The target is a type II toxin-antitoxin system RelE/ParE family toxin from Verrucomicrobiota, or possibly one domain of it: MNGWQFVVHQHALETIDHLRLSDRRQIRAALLRLIEDPWQIPDAEIRPPNDRIYLVKNVRSLRVIYWLDAFAREVYIVRVDCPK

The starting binder is a 118-residue nanobody: EVQLVESGGGLVQPGGSLRLSCAASGYTDSIEGTGWYRQAPGKGREFVAAITVRGTPDYADSVKGRFTISRDNSKNTVYLQMNSLRAEDTAVYYCAALPGGYYQRWYWGQGTQVTVSS

Co-folded model of the target and the binder:
Amino acid sequence: MNGWQFVVHQHALETIDHLRLSDRRQIRAALLRLIEDPWQIPDAEIRPPNDRIYLVKNVRSLRVIYWLDAFAREVYIVRVDCPK
Amino acid sequence: EVQLVESGGGLVQPGGSLRLSCAASGYTDSIEGTGWYRQAPGKGREFVAAITVRGTPDYADSVKGRFTISRDNSKNTVYLQMNSLRAEDTAVYYCAALPGGYYQRWYWGQGTQVTVSS
């Protein structure tokens, strides 16, 4: 293992817990791939005013919003966006 | 506003070695990591190696044990030593400034060709 771990924010965890099983499995697989290859090129970037850049990984119709702490070797999962 | 210039590519026989360089200029005061990516014809750009300000490298599984990334802070330069080269290493190699902190933005060089062929 490369020593990377993910940290899931409470809001993201609550969203994941309410997904149907098939979507939850796809999210889990994507998170495991993020820690296996944290430097993969993201699908998009989000730059809110006066805030850090967040990275986006698309998983089917869902979006995983994350950022990297290279010093701590952690992938912070901030939010999972669902279609409305 | 960061400029990255790669050099050191070329033609080499299988089993041979090359050393790539990535020189950074412009806005460099908070580059937290530098990485190498590669793109073979007809394929997407894939991760090769990364090194952060604290000097902790990461490698793609396909290059572990053969490639070594290093950094010379006095020159704002990152190197990729590529040993035991194989035909499947043939690609355009790109240097990138990697996301971290408030400077988590991708900046890319123009690329340098590496060709491994007998």
């Amino acid at each position: 293992m490369n020593g990377w771990q993910f940290v899931v924010h409470q809001h993201a965890l609550e969203t994941i817990d309410h997904l149907r099983l098939s979507d939850r499995r796809q999210i889990r697989a994507a998170l495991l791939r993020l820690i296996e290859d944290p430097w993969q090129i993201p699908d998009a970037e989000i730059r809110p005013p006066n805030d850090r850049i967040y990275l986006v990984k698309n998983v089917r119709s869902l979006r995983v919003i994350y950022w990297l702490d290279a010093f701590a070797r952690e992938v912070y999962i901030v939010r999972v966006d669902c279609p409305k | 506003e960061v400029q990255l210039v790669e050099s050191g590519g070329g033609l080499v026989q299988p089993g041979g070695s090359l050393r790539l360089s990535c020189a950074a200029s412009g806005y460099t005061d908070s580059i937290e990591g530098t990485g190498w990516y590669r793109q073979a014809p007809g394929k997407g750009r894939e991760f090769v190696a990364a090194i952060t300000v604290r000097g902790t490298p990461d490698y793609a599984d396909s290059v572990k044990g053969r490639f070594t990334i290093s950094r010379d802070n006095s020159k704002n330069t990152v190197y990729l030593q590529m040993n035991s080269l194989r035909a499947e290493d043939t690609a355009v190699y790109y240097c990138a400034a990697l996301p971290g902190g408030y400077y988590q933005r991708w900046y890319w060089g123009q690329g340098t060709q590496v060709t491994v062929s007998s």

The site combines target strands, carrying E45, L55, W67, L68 and R73, with loops carrying W4, W39, I41, P42, R52, I53, A70 and F71. The nanobody meets it with CDR2, CDR3 and several framework residues. Both chains are numbered sequentially, without an antibody numbering scheme. Every structure and outcome here is computed, and none has been confirmed by experiment.

## Methionine at 58

Does D58M make the nanobody a weaker binder in the prediction? Yes, far weaker. In CDR2, D58 hydrogen-bonds to the target's W4 and W39, rests against W39 and forms a salt bridge with R73. Methionine has no carboxylate to keep that polar network, which probably explains why the variant finds no reliable pose.

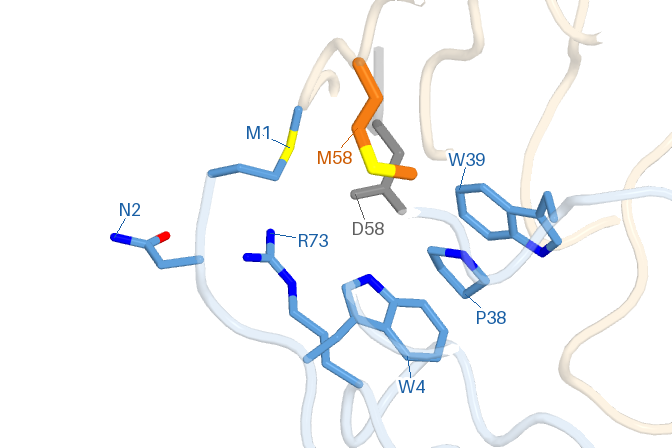
D58M near the target's W4, W39 and R73, with the old side chain in gray, the new one in orange and target residues in blue. These views use one predicted model apiece and draw its polar contacts as dashes; the text follows the consensus of the predictions, so the two can differ.

## Aspartate at 98

Is L98D an improvement or a regression in predicted binding? A large regression. L98, in CDR3, lies against the target's W39. The shorter, charged aspartate is unlikely to reproduce leucine's fit on that ring, and the complex cannot be placed with confidence.

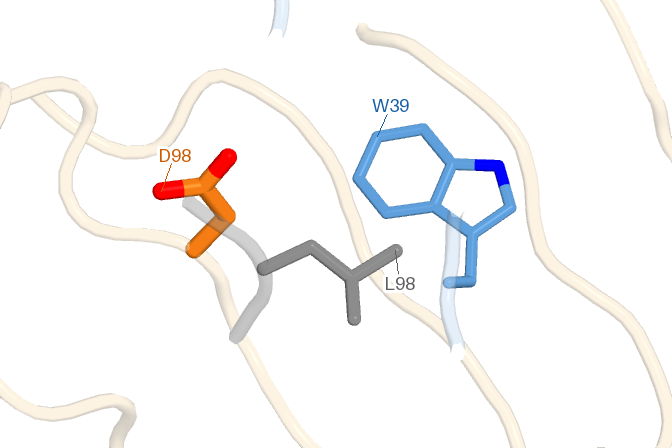
L98D laid onto the earlier pose, beside the target's W39.

## Three substitutions in CDR2, one in CDR3

How does A50T/R54Q/D58N/Y102H compare with the running best in predicted affinity? It falls far short, with no dependable pose. The original A50 touches the target's W39, R54 leans on F71, and Y102 meets D51 and R52. Asparagine at 58 gives up the charge that pairs with the target's R73, a plausible cost, but the four effects cannot be separated.

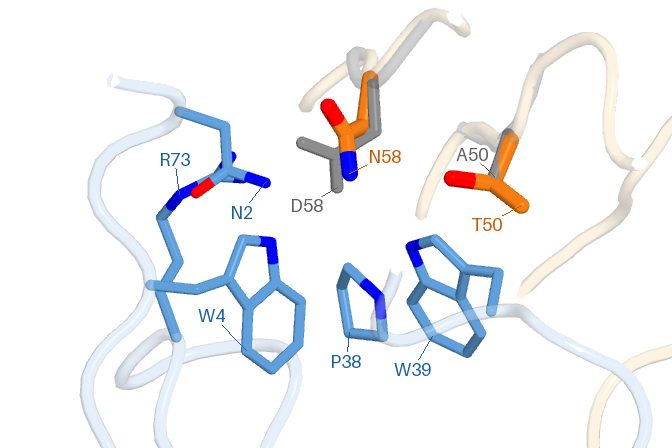
D58N and A50T laid onto the earlier pose, near the target's W4, W39 and R73.

## Three charges and an isoleucine

Does T56E/L98K/P99I/W106R increase predicted binding, decrease it or leave it unchanged? It decreases it sharply, leaving the pose uncertain. Before the change, T56 contacts the target's R73, L98 sits on W39, and P99 grazes W39, L55 and L68. W106 covers the target's P42 and hydrogen-bonds to E45. Two positive charges on this largely hydrophobic patch may be costly, though neither is tested alone.

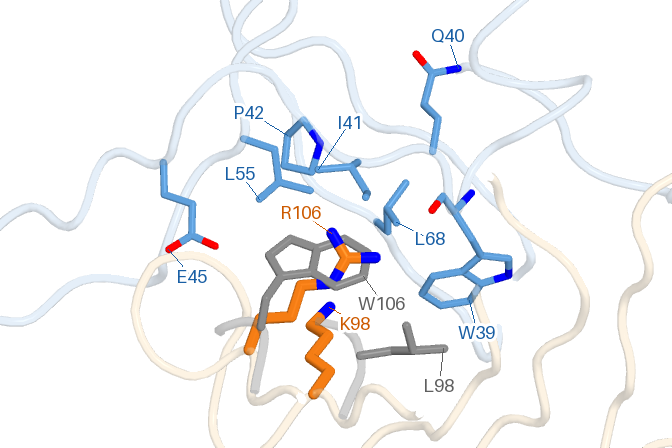
W106R and L98K laid onto the earlier pose, near the target's W39, P42 and E45.

## Valine and three new rings

Is the target expected to be bound less tightly after A50V/L98Y/Q104W/R105H? Yes, much less tightly, and no convincing pose emerges. A50 and L98 both contact the target's W39, and both grow larger here, so crowding is one possibility. The variant also replaces Q104, which hydrogen-bonds to the target's L68 backbone, and R105, which pairs with E45 and touches I53.

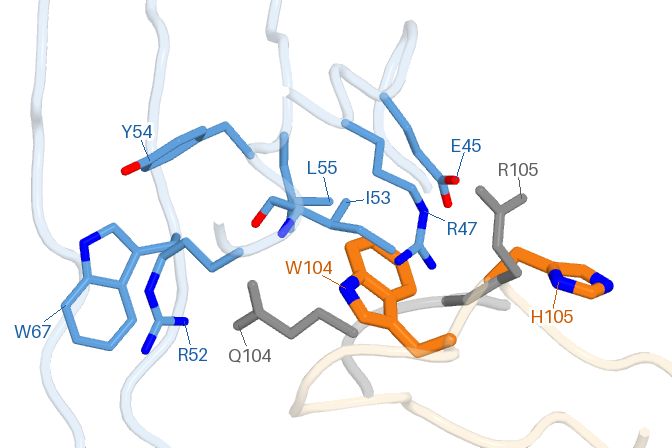
Q104W and R105H laid onto the earlier pose, near the target's E45, R52 and I53.

## Glutamine at 32

Does E32Q weaken binding in the model? No, it strengthens it. E32, in CDR1, has no stable contact with the target, whereas Q32 settles against F71, as does the binder's V53. A neutral amide probably sits more comfortably than a carboxylate beside that aromatic ring. E32Q is carried forward as the running best.

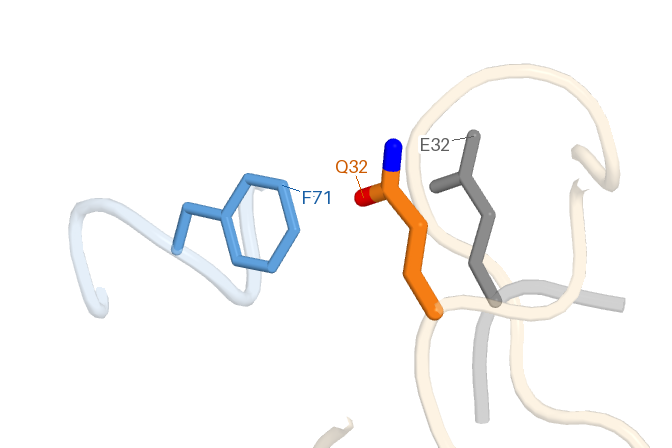
E32Q beside the target's F71.

## Proline at 102

For predicted binding, is Y102P a step forward or back? A step back. In the running best, Y102 has no lasting target contact, and proline only brushes the target's R52. Elsewhere, the binder's P99 leaves W39, its W106 leaves L55, and its R105 comes near the like-charged R47. Proline restricts the backbone, so it may be reshaping CDR3.

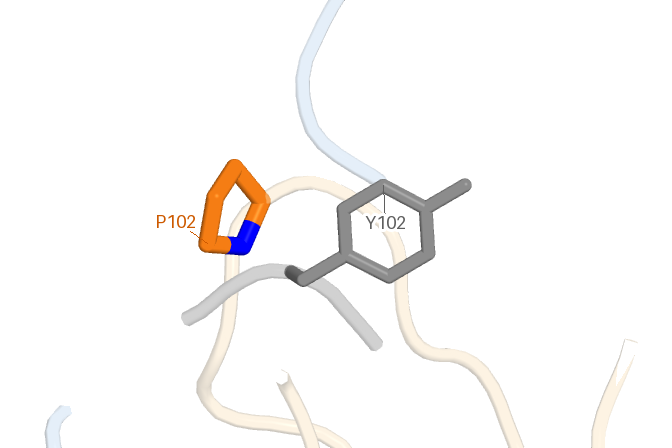
Y102P, with the old binder laid onto the new pose and no target residue close enough to draw.

## Glutamine at 103

How does Y103Q measure up to the running best in modelled affinity? It falls well short. Y103 makes no consistent target contact, while Q103 gains a hydrogen bond to the target's D51 backbone, and the binder's D58 picks up N2. However, P99 loses the target's W39, W106 loses L55, and R105 trades its E45 salt bridge for proximity to R47. The tyrosine may help hold CDR3 in shape.

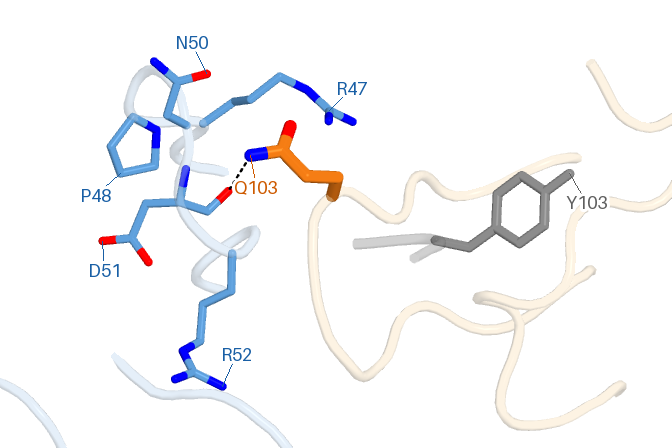
Y103Q near the target's R47, D51 and R52, with the old binder laid onto the new pose.

## Isoleucine at 98

Does predicted binding rise, fall or hold with L98I? It falls steeply, and the model cannot settle on a pose. Isoleucine matches leucine in size and is similarly hydrophobic, but it branches closer to the backbone. The contact with the target's W39 therefore seems to depend on precise shape.

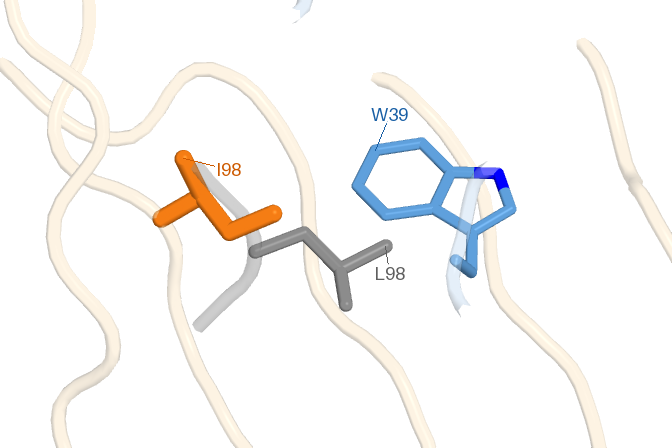
L98I beside the target's W39.

## Leucine at 50

Does the model have the target held less tightly after A50L? Yes, far less, with no trustworthy pose. The methyl group of A50 already reaches the target's W39, so leucine probably has no room. That would also fit the earlier variants carrying threonine or valine here.

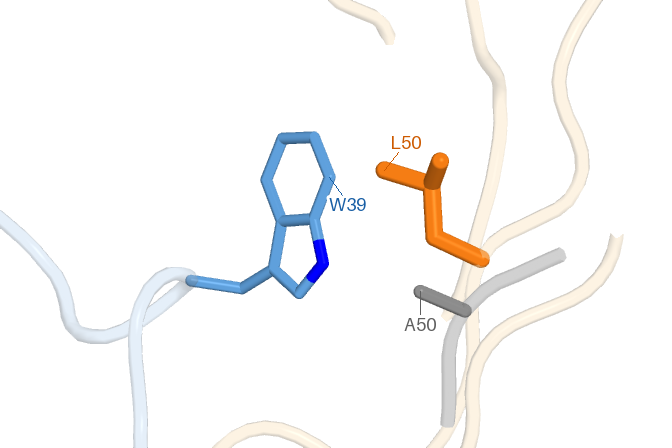
A50L beside the target's W39.

## Glycine at 105

Does R105G make for a weaker predicted binder? No, binding is about the same. R105 lies along the target's E45 and I53 and forms a salt bridge with E45, while glycine makes only glancing contact with E45, R47 and I53. The contacts do not explain this tolerance, though exposed salt bridges often contribute little. The running best keeps R105.

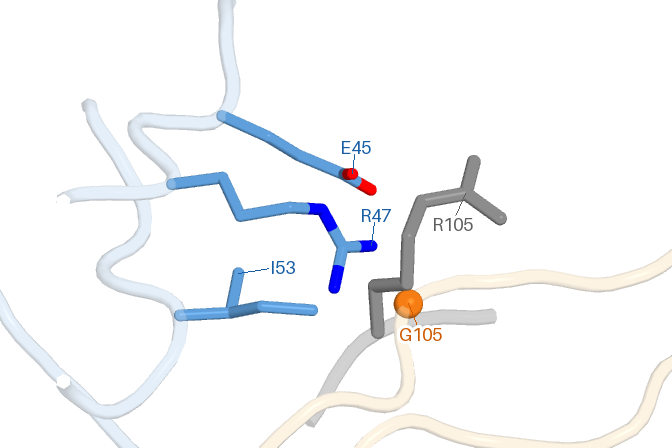
R105G near the target's E45, R47 and I53.

## One substitution in CDR2, three in CDR3

Is V53T/G101Y/Q104T/W106F a gain or a loss for computed binding? A gain. Y101 reaches the target's W67, where glycine had no steady contact. T104 keeps the packing on R52 and I53 but drops glutamine's hydrogen bond to the I53 backbone. F106 stays on P42 while giving up tryptophan's contacts with W39 and L55.

The binder's P99 also leaves W39, and its T53 eases away from F71 as T52 gains contact with that ring. The new aromatic pairing with W67 is an appealing explanation, but no substitution is isolated. All four join E32Q in the running best.

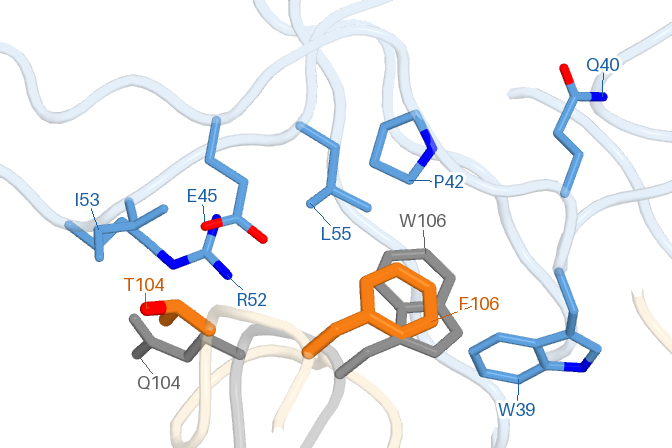
W106F and Q104T near the target's W39, P42, R52, I53 and L55.

## Lysine at 100

Where does G100K stand against the running best in predicted affinity? Far below it. G100 hydrogen-bonds through its backbone to the target's R52, while lysine holds no stable contact. The binder's T104 also loses R52, and its T52 loses F71. This part of CDR3 may need a backbone shape that only glycine adopts easily.

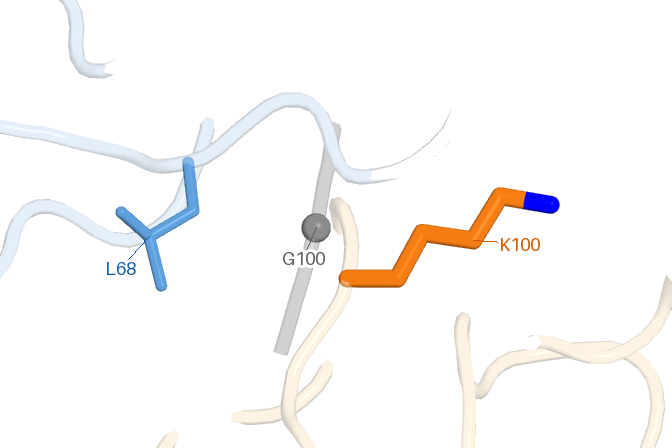
G100K near the target's L68.

## Four larger side chains

Is predicted binding higher, lower or unchanged with T52R/L98F/P99Y/G100A? Much lower, and the pose is unresolved. In the running best, T52 meets the target's A70 and F71, L98 meets W39, P99 meets L55, and G100 bonds to R52. Added bulk could disturb any of these, and positions 98 and 100 have each proved sensitive alone.

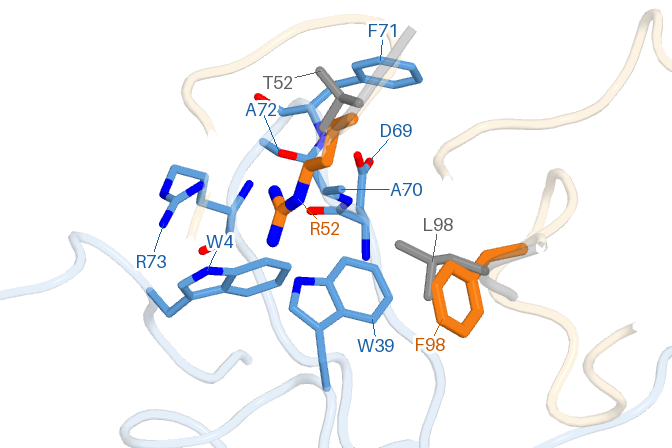
T52R and L98F laid onto the earlier pose, near the target's W39, A70 and F71.

## Substitutions at 50, 54, 101 and 105

Is the predicted grip on the target looser after A50L/R54W/Y101G/R105H? Yes, much looser, with no credible pose. The variant removes the ring that meets the target's W67 and replaces the arginines that contact F71, E45 and I53. It also includes A50L, next to the target's W39, which was very damaging alone and could account for the result.

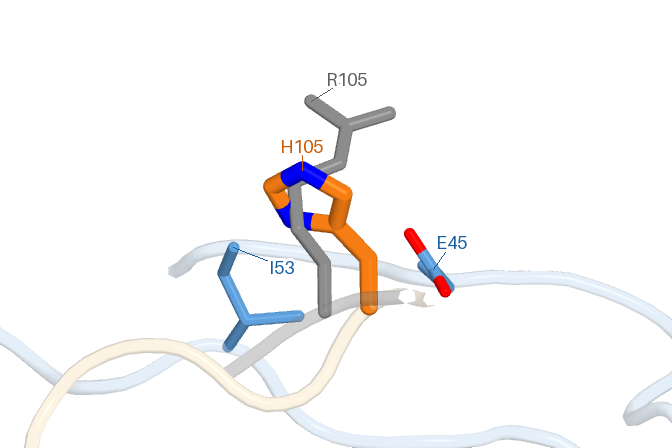
R105H near the target's E45 and I53.

## Glutamate at 53

Does T53E weaken predicted binding? Yes, greatly. T53, in CDR2, only skims the target's F71. Glutamate makes fuller contact with the ring, but the binder's Q32 loses its own. As at position 32, a negative charge beside F71 appears unwelcome.

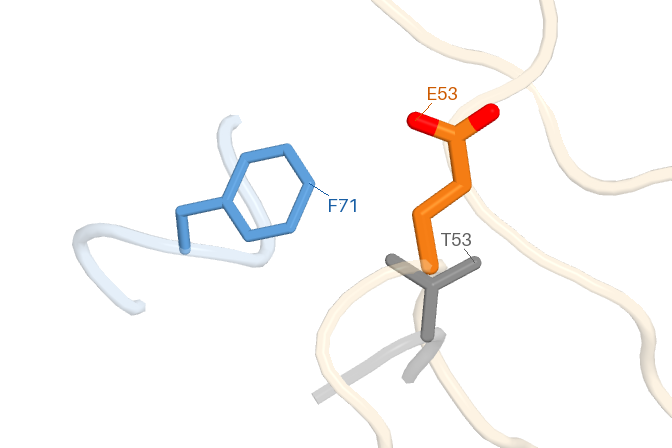
T53E beside the target's F71.

## Valine at 104

Is T104V an improvement or a regression in modelled binding? A regression. T104 rests on the target's R52 and I53, while valine keeps only a faint touch on I53. A new hydrogen bond from the binder's F106 backbone to the target's E45 does not compensate. The two side chains are similar in shape, so threonine's polarity probably matters here.

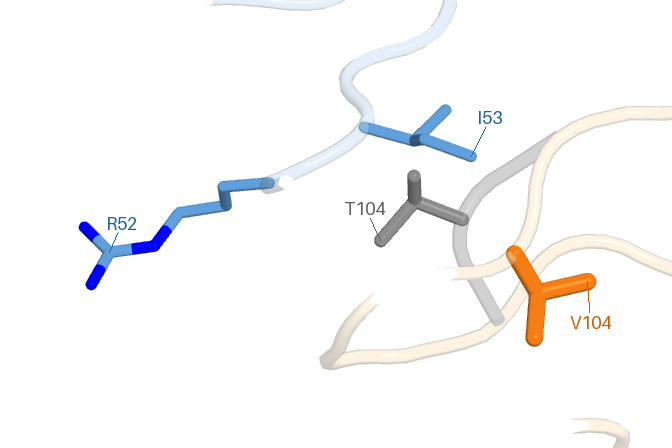
T104V beside the target's R52 and I53.

## Methionine at 98

How does L98M compare with the running best in expected affinity? It falls far short. Methionine still lies against the target's W39, and the binder's F106 gains a backbone hydrogen bond to E45. Yet T104 loses the target's R52 and I53, and R105 loses I53. Leucine's particular fit may position the rest of CDR3.

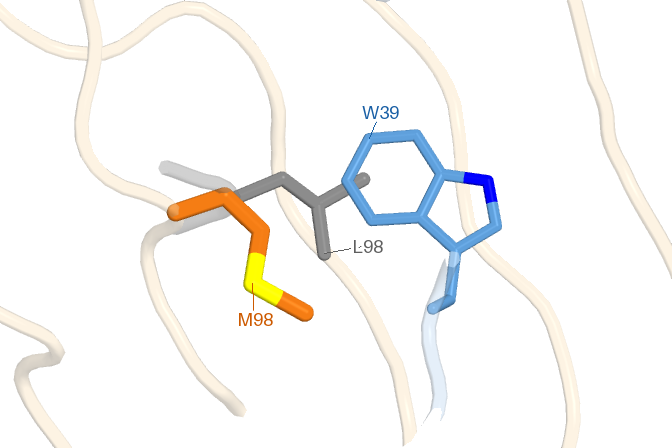
L98M beside the target's W39.

## What the predictions favor

The best design overall carries E32Q/V53T/G101Y/Q104T/W106F: EVQLVESGGGLVQPGGSLRLSCAASGYTDSIQGTGWYRQAPGKGREFVAAITTRGTPDYADSVKGRFTISRDNSKNTVYLQMNSLRAEDTAVYYCAALPGYYYTRFYWGQGTQVTVSS

Its predicted binding is far better than that of the starting nanobody, with moderate confidence in the modelled interface.

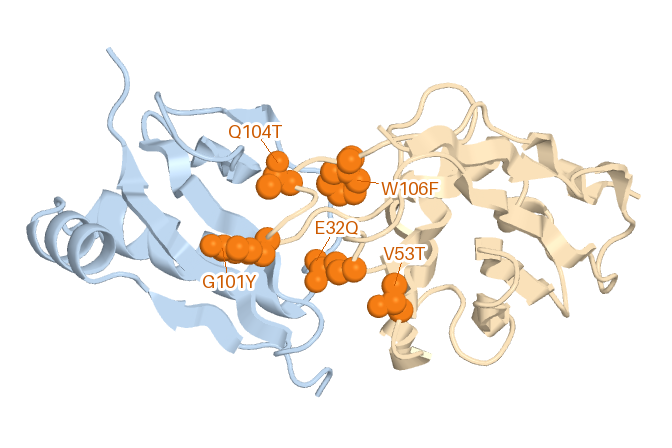
The final complex, with the target in pale blue, the binder in pale orange and side chains that differ from the start as orange spheres.

The interface centers on the target's W39, surrounded by the binder's F47, A50, D58 and L98, with Y37 hydrogen-bonding to its backbone. The predictions favor a small alanine at 50, specifically leucine at 98, and aspartate at 58, which also pairs with the target's R73. Next door, the framework's Y37, R45 and W108 cover the target's I41, though none was varied.

Around the target's F71, they favor uncharged residues at binder positions 32 and 53. In the final model, Q32 also hydrogen-bonds to the backbone of the target's L68 and A70.

In CDR3, they favor glycine at 100 and threonine at 104 against the target's R52 and I53, with Y102 and Y103 retained, probably for loop shape. Y101 on the target's W67 and F106 on P42 belong to the best design, but are supported only as part of a group. The salt bridge from the binder's R105 appears dispensable.

The things to avoid are extra bulk or altered shape beside W39, negative charge beside F71, and substitutions that win one new contact while pulling CDR3 away from its others.